# Reshaping an antibody against an SCP2 domain-containing protein

The target was an SCP2 domain-containing protein from Chloroflexota: MVTVTERAAQLLKEIQEGQEESAGKVVRLVSRGDRFEFAFDERREDDQVIQSGDTDVLLVGTDVSELLGDATIDSQDTPTGPRFTLSTQGESPA

The starting antibody Fv, with heavy (HC) and light (LC) chains each numbered sequentially, was: VH: QVQLVQSGAEVRKPGASTKVSCKASGYIFTSDYIHWVRQAPGQGLEWMGIIKPSDGEATYAQKLQGRVTMTRDTSTSTVYMELSSLRSEDTAVYYCARDIFLPPGDYFVIAYWGQGTLVTVSS VL: QSVLTQPSSVSGTPGQRVTISCSGSSSNNDIDDINWYQQLPGTAPKLLIYGNEYRLSGVPDRFSGSKSGTSASLAISGLQSEDEADYYCAATDLSLGAEVFGGGTKLTVL

In silico complex, binder last:
């Protein structure tokens, strides 16, 4: 199960609002070979849909959910601004 | 795949400005920061600064404060680095770069690099 | 004013183990999370190691990183001719929000 902290959910909303190609789409966590990335995509029937309030903020397909297991997407403040982080039970994402 | 494609080589005179572009693709442009790093011939890597594409805020290396400006255009997924009052020691390859996705903490892990843009400053 | 110091050059013969050091000045005694880059001639830097010791996927396991005190090391075991390159360490100066690169080390394979 992938969880998203409220801090990270707010950043995801900002990403979605800040880019024209996001119209009608939600951020998806995608697998790109040995790494993950964010991409805009439409909701699919079997997605894990993570919400903040009434807003969909992240889509996770079953393939990615199975790869990650229990994972948390959070954010940390840095001197240059907030950044996303990912933690997993026993493994870091590559 | 994540790609950063930069504008072509430039020749400038001392005192002029240069503006290098870096077009990002393969990821959500506003989801991560873009660094600029330069390397003078035969020299090491020098970090120049970082821009947040979502709002255009930038932080610059102290040595370059006042001469460097970083901007972005979210409609074209492009960042720009402008260096003014050029000197011969500004001759370098200029790279744009992005961190690894989901870095483990508050430190940078610069993983994706553009191909570099040679800027030559000569009279 | 963070400074990372590397030797200017290191050499070895094929099959040897070589190490490249990276040390902070007294003003950045708390440097941590060192990254290591390989730069082949005419190319952009390539990330090898991040967070002192984590090897990026696709990097051969003969490359390893470690940290002890205020010093970090990149070790290359089973040295090969294609390892001849420039190597840089890097760390984030959190007080400035800036990345700092070491001066670079030229590795020559004899």
């Amino acid at each position: 199960m992938v969880t998203v902290t409220e801090r990270a959910a707010q950043l995801l909303k900002e990403i979605q609002e800040g880019q024209e190609e996001s119209a009608g789409k939600v951020v998806r966590l995608v697998s790109r070979g040995d790494r993950f990335e964010f991409a805009f995509d439409e909701r699919r029937e079997d997605d894990q849909v993570i919400q903040s309030g009434d807003t969909d903020v992240l889509l996770v397909g079953t393939d990615v959910s199975e790869l990650l297991g229990d994972a948390t997407i959070d954010s940390q403040d840095t001197p240059t601004g907030p950044r996303f982080t990912l933690s997993t039970q026993g493994e870091s994402p590559a | 795949q994540v790609q950063l494609v930069q504008s072509g080589a430039e020749v400038r005179k001392p005192g002029a400005s240069t503006k290098v572009s870096c077009k990002a693709s393969g990821y959500i442009f506003t989801s991560d920061y873009i660094h600029w790093v330069r390397q003078a011939p035969g020299q090491g890597l020098e970090w120049m600064g970082i821009i947040k594409p979502s709002d255009g805020e930038a932080t610059y290396a102290q040595k370059l404060q006042g001469r460097v400006t970083m901007t972005r255009d979210t409609s074209t997924s492009t960042v720009y680095m402008e260096l003014s009052s050029l000197r011969s020691e500004d001759t370098a390859v200029y790279y744009c770069a992005r961190d690894i996705f989901l870095p483990p903490g508050d430190y940078f892990v610069i993983a994706y690099w553009g191909q570099g843009t040679l800027v030559t400053v000569s009279s | 004013q963070s400074v990372l110091t590397q030797p200017s050059s290191v050499s070895g013969t094929p099959g040897q183990r070589v190490t490249i050091s990276c040390s902070g000045s007294s003003s950045n005694n708390d440097i941590d999370d060192i990254n290591w880059y390989q730069q082949l001639p005419g190319t952009a830097p390539k990330l090898l190691i991040y967070g002192n010791e984590y090897r990026l996927s696709g990097v051969p396991d003969r490359f390893s990183g470690s940290k002890s005190g205020t010093s970090a090391s990149l070790a290359i075991s089973g040295l090969q001719s294609e390892d001849e390159a420039d190597y840089y360490c890097a760390a984030t100066d959190l007080s400035l929000g800036a990345e700092v690169f070491g001066g670079g080390t030229k590795l020559t394979v004899l």

Every structure and binding effect described here was computed, and none was measured.

## CDR-H3, CDR-L3 and the target's strands

The first candidate combined HC F101->L and HC A111->D in CDR-H3. F101 had rested against target L29, F36, E37 and F38, while A111 had no lasting contact. The pair was worth a look, because it improved predicted binding. L101 kept only E37 and F38, and D111 formed a salt bridge with target R35, despite lying near the like-charged E37. The bridge may have outweighed the lost packing, though neither replacement was tried alone. Both entered the baseline, the best design so far.

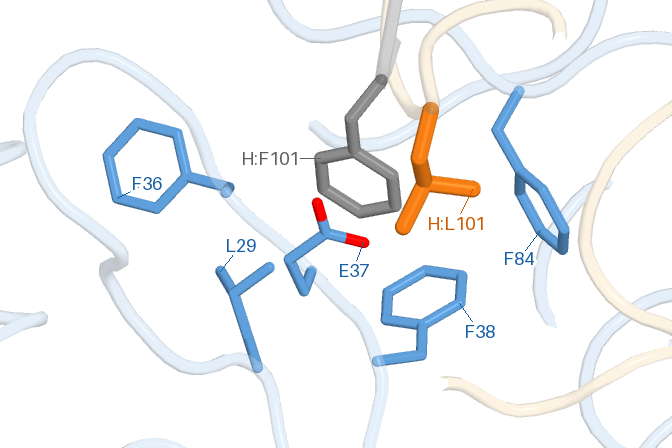
HC F101->L beside target L29, F36, E37 and F38, with the old side chain gray, the new one orange and target residues blue. Dashes in these pictures mark polar contacts in a single prediction; the discussion ignores those that don't recur across predictions.

Next came HC P104->I in CDR-H3 with LC G97->N in CDR-L3. P104 had no regular partner, and G97 grazed target P79. The pair rendered the binder far less sticky in the prediction, and was dropped. No reliable pose emerged, so contacts could not explain the loss. Proline and glycine have unusual backbone preferences, and either may have maintained a loop's shape.

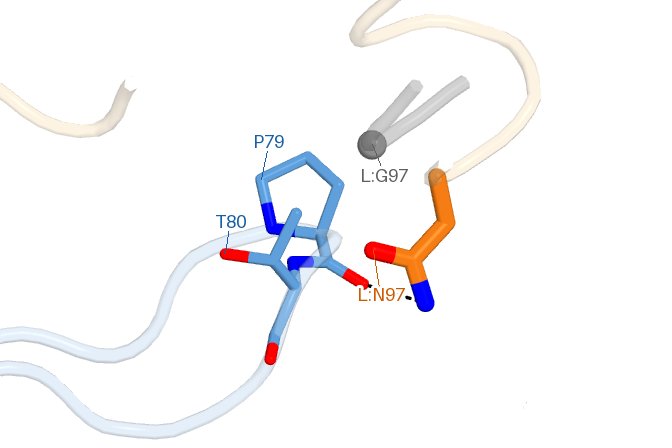
LC G97->N near target P79 and T80.

HC D106->V replaced a CDR-H3 aspartate that only brushed target Q76 and R83. The modelled interface afterwards was plausibly more stable. Valine settled against target Q76 and T78, suggesting that a compact nonpolar group suited the carbon portions of these side chains better than a carboxylate did. It joined the baseline.

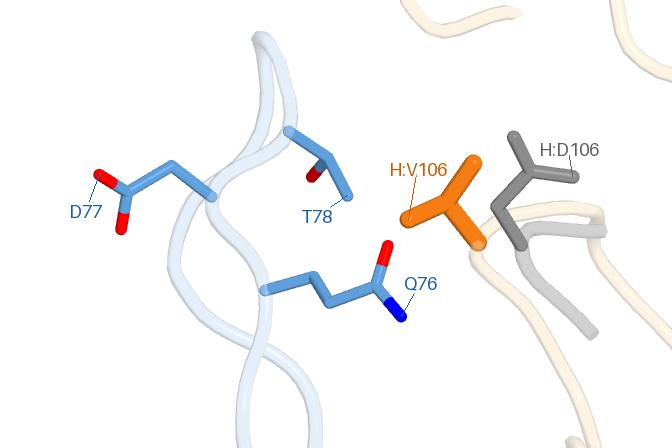
HC D106->V beside target Q76, D77 and T78.

HC V106->L then lengthened the side chain lying against target Q76 and T78. This deserved attention because it impaired predicted binding. Leucine kept Q76 but lost T78, and HC L102 lost target I73. Hydrophobicity alone seemed insufficient: valine, shorter and branched nearer the backbone, probably fitted better, and it stayed.

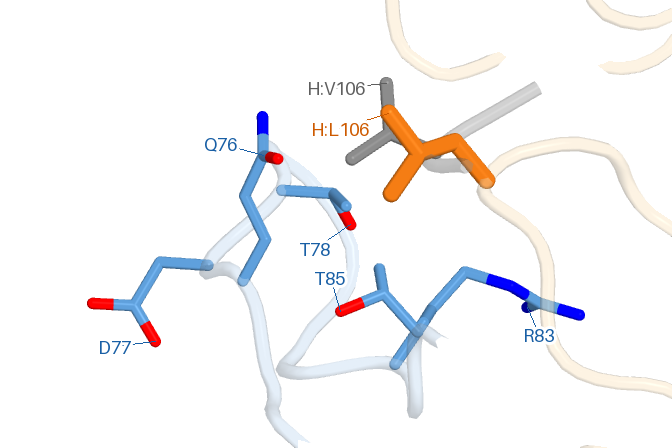
HC V106->L with target Q76, T78, R83 and T85.

HC L102->F and HC P103->E were tried together in CDR-H3. L102 had touched target I73, F84, T85 and L86, and P103 shared a backbone hydrogen bond with L86. The binder was predicted to be about as sticky as before, so the baseline stood. F102 additionally reached target L29, F36 and F38, while E103 made a salt bridge with R83 and a backbone bond with F84. However, HC I28 lost target I15 and HC L101 lost target F36, so gains and losses may have cancelled.

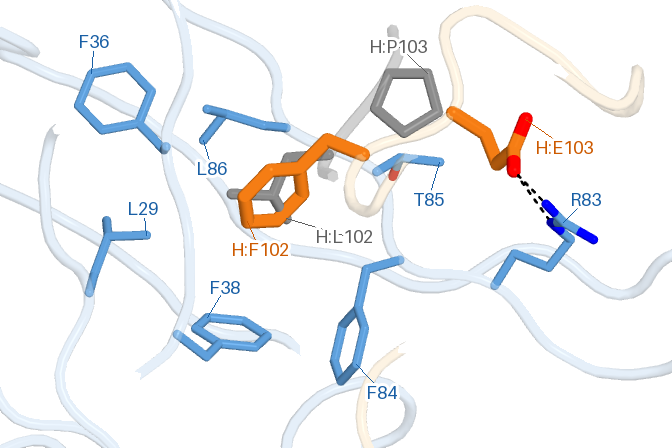
HC L102->F and HC P103->E among target F36, F38, R83, F84 and L86.

## CDR-H2 and the target's helix

The next candidate carried HC K52->Y and HC S54->L. K52 had skimmed target P82, and S54 had no consistent contact. The computed interface was plausibly more stable, and both replacements were carried forward. Y52 lay against P82, and L54 reached E14 and I15 on the target's helix, although HC I28 lost I15. Aromatic rings pack well on proline, and leucine can cover surface beyond serine's reach, so either or both could have helped.

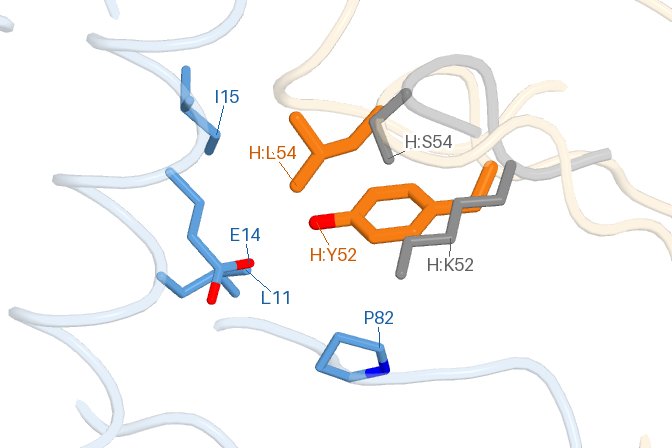
HC S54->L and HC K52->Y with target L11, E14, I15 and P82.

HC L54->V shortened the residue covering target E14 and I15. It merited a look because it weakened predicted binding. Valine held I15 but lost E14, and new contacts from HC T30 and S31 apparently did not compensate. Unlike HC position 106, this site seemed to reward leucine's reach, and L54 remained.

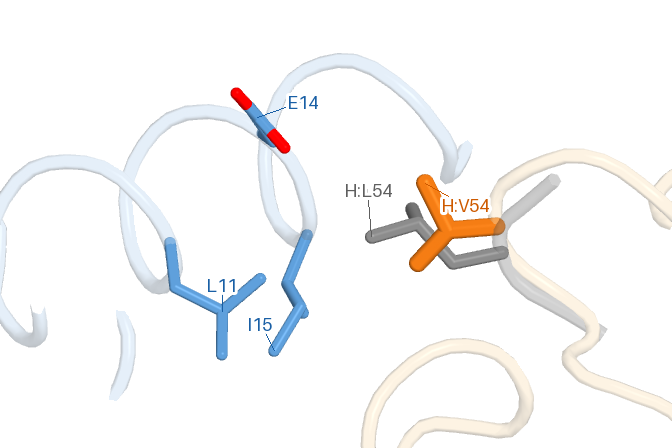
HC L54->V facing target L11, E14 and I15.

## The HC loops around target F38 and R83

HC I28->G in CDR-H1 was paired with HC P103->L. I28 had nestled among target Q19, V27, F38, A39 and F40, while P103 made its backbone bond to target L86. The replacements left the modelled binder far less sticky and were discarded. G28 only grazed Q19 and F40, and L103 brushed target F84, T85 and L86 without the bond. Uncovering a largely hydrophobic patch and losing a backbone anchor were both likely costs, but their shares could not be separated.

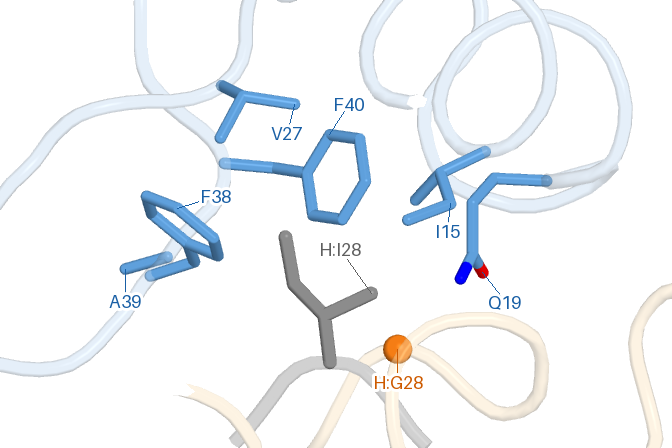
HC I28->G beside target Q19, V27, F38, A39 and F40.

HC L101->T altered the CDR-H3 residue resting on target F36, E37 and F38. The predicted interface was plausibly as stable as before, and leucine stayed. Threonine lost F36 but retained E37 and F38, while HC L102 gained F38. Phenylalanine, leucine and threonine all reached E37 and F38, which may explain this position's tolerance.

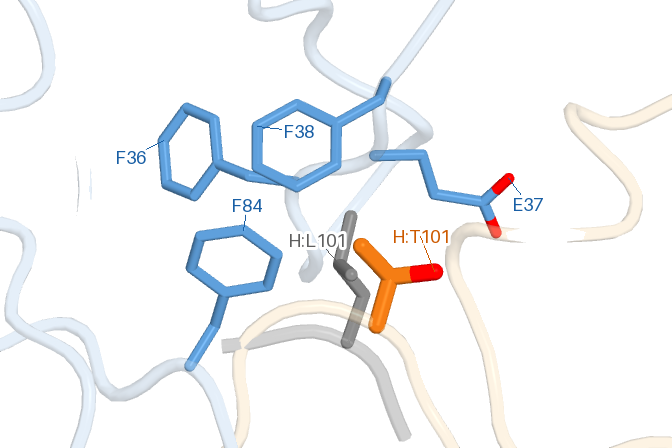
HC L101->T with target F36, E37, F38 and F84.

HC T59->R in CDR-H2 accompanied HC D99->E in CDR-H3. T59 had touched target T80, and D99 formed a salt bridge with target R83. The pair was instructive because it hardly moved predicted binding. R59 still met T80, and E99 preserved the charge and the bridge, probably leaving little net change despite some rearranged CDR-H3 contacts. Neither was adopted.

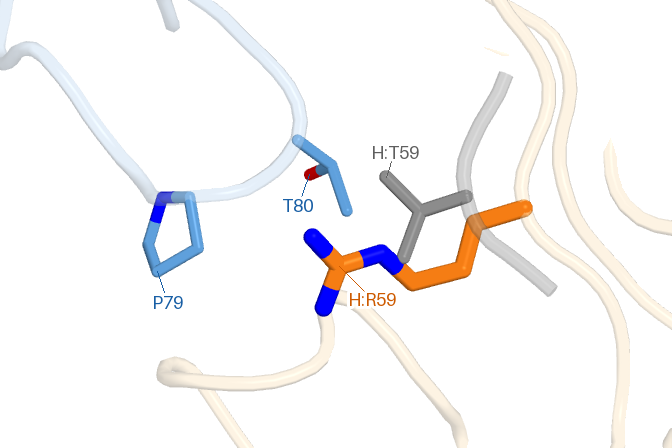
HC T59->R near target P79 and T80.

HC F29->I in CDR-H1 came with HC V109->I in CDR-H3. F29 had scarcely reached target Q19, and V109 had no stable contact. They made the binder no more or less sticky in the model, and the baseline was unchanged. I29 had no lasting partner and I109 merely skimmed target R83, so both positions appeared peripheral to the interface.

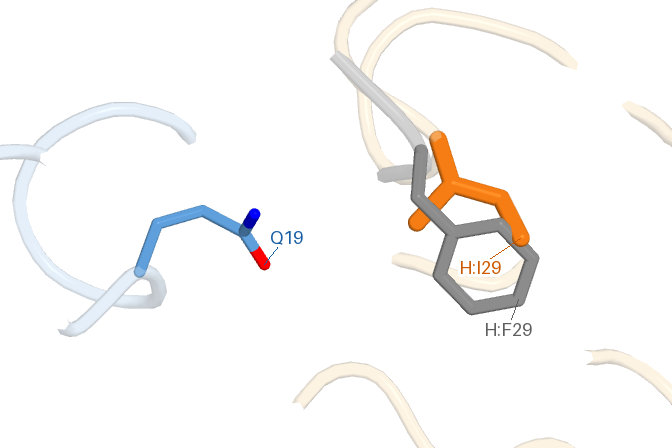
HC F29->I near target Q19.

## CDR-H1 and the target's T80 loop

HC G26->S added a side chain to a CDR-H1 residue whose backbone hydrogen-bonded to target R32. The modelled interface remained plausibly as stable as the baseline's. Serine made the same bond, presumably because it required no particular side chain. Glycine was retained.

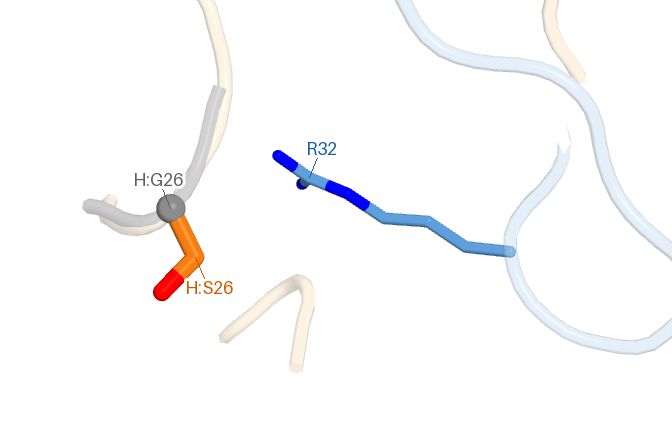
HC G26->S beside target R32.

HC I28->E and HC Y33->L both fell in CDR-H1. I28 had covered the patch around target V27, F38 and F40, while Y33 lay along target T80 through R83 and hydrogen-bonded to the P82 backbone. The pair was worth examining because it greatly impaired predicted binding, and it was set aside. With no trustworthy pose, the cause remained uncertain. Glutamate would have brought charge to a hydrophobic patch, and leucine lacked tyrosine's ring and hydroxyl, so either could have done the damage.

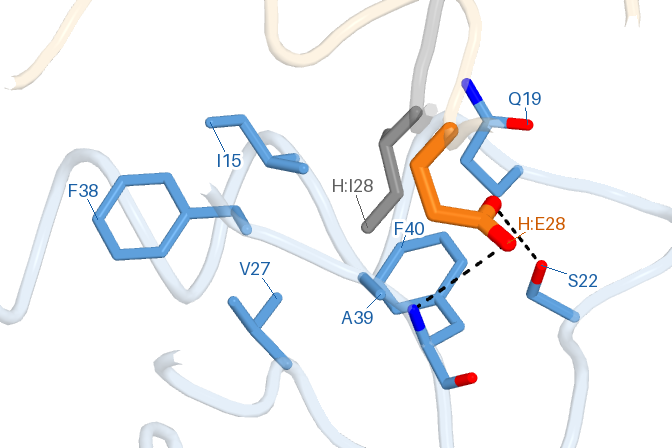
HC I28->E among target I15, Q19, V27, F38 and F40.

HC G26->D was combined with LC L94->I in CDR-L3. G26 had its backbone bond to target R32, and L94 lightly touched target P79. The binder's expected stickiness stayed about the same, and neither was kept. D26 preserved the bond without gaining a salt bridge, and I94 remained marginal to P79. As with serine, the backbone seemed to be what mattered at HC position 26.

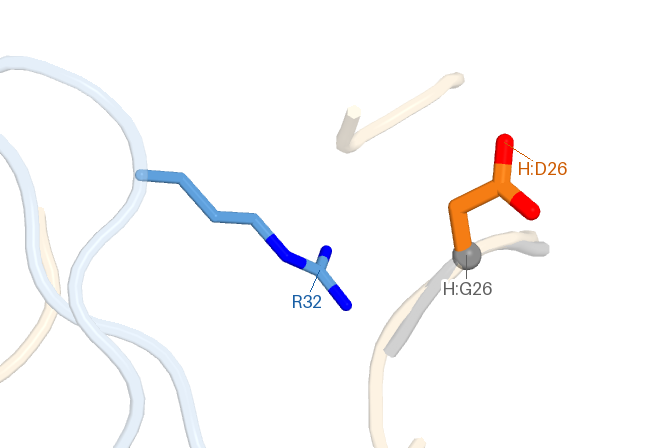
HC G26->D beside target R32.

HC I50->V trimmed a CDR-H2 side chain that leaned on target T80. The computed interface was plausibly as stable as before. Valine still touched T80, and HC F108 now met it too, so the missing carbon apparently mattered little. The baseline kept isoleucine.

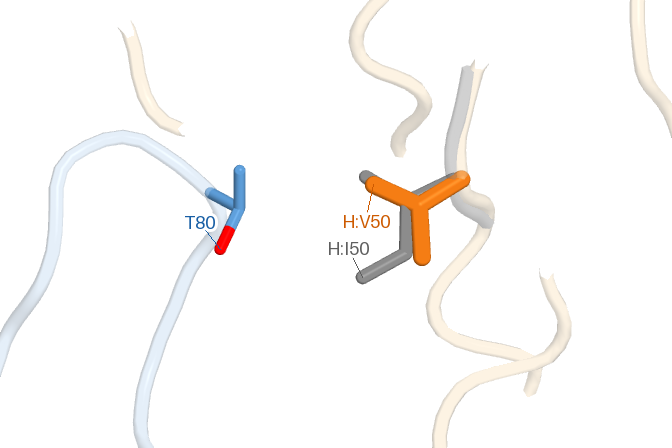
HC I50->V against target T80.

## The whole interface

The best design overall carried HC K52->Y, S54->L, F101->L, D106->V and A111->D, with LC unchanged. It was predicted to bind far better than the start, through a confidently modelled interface.

Its sequence was: VH: QVQLVQSGAEVRKPGASTKVSCKASGYIFTSDYIHWVRQAPGQGLEWMGIIYPLDGEATYAQKLQGRVTMTRDTSTSTVYMELSSLRSEDTAVYYCARDILLPPGVYFVIDYWGQGTLVTVSS VL: QSVLTQPSSVSGTPGQRVTISCSGSSSNNDIDDINWYQQLPGTAPKLLIYGNEYRLSGVPDRFSGSKSGTSASLAISGLQSEDEADYYCAATDLSLGAEVFGGGTKLTVL

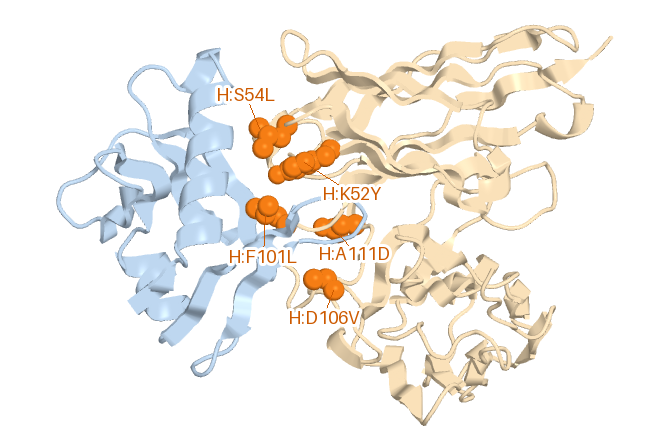
The final complex, with the target pale blue, the binder pale orange and side chains differing from the start as orange spheres.

The predictions favored nonpolar coverage of the target's strands: HC I28 over V27, F38 and F40, and HC L102 against F36, I73, F84 and L86, with HC position 101 accepting leucine or threonine. Size preferences were local. HC position 54 did better with leucine's reach toward the helix, and HC position 106 with compact valine against target Q76 and T78.

The favored design also placed HC Y33 and Y52 around target P82, and acids at HC positions 99 and 111 opposite target R83 and R35, respectively, although none of these was varied alone. The replacements tried at HC positions 26, 29, 50, 59 and 109 and LC position 94 offered little.

The predictions argued most strongly against candidates that removed or charged the HC I28 side chain while also replacing HC P103 or Y33, and against replacing HC P104 and LC G97 together. Those losses all came from pairs, so the cautious reading was to preserve the hydrophobic anchor, the tyrosine, the backbone bond to the target's strand and the residues likely to shape the loops.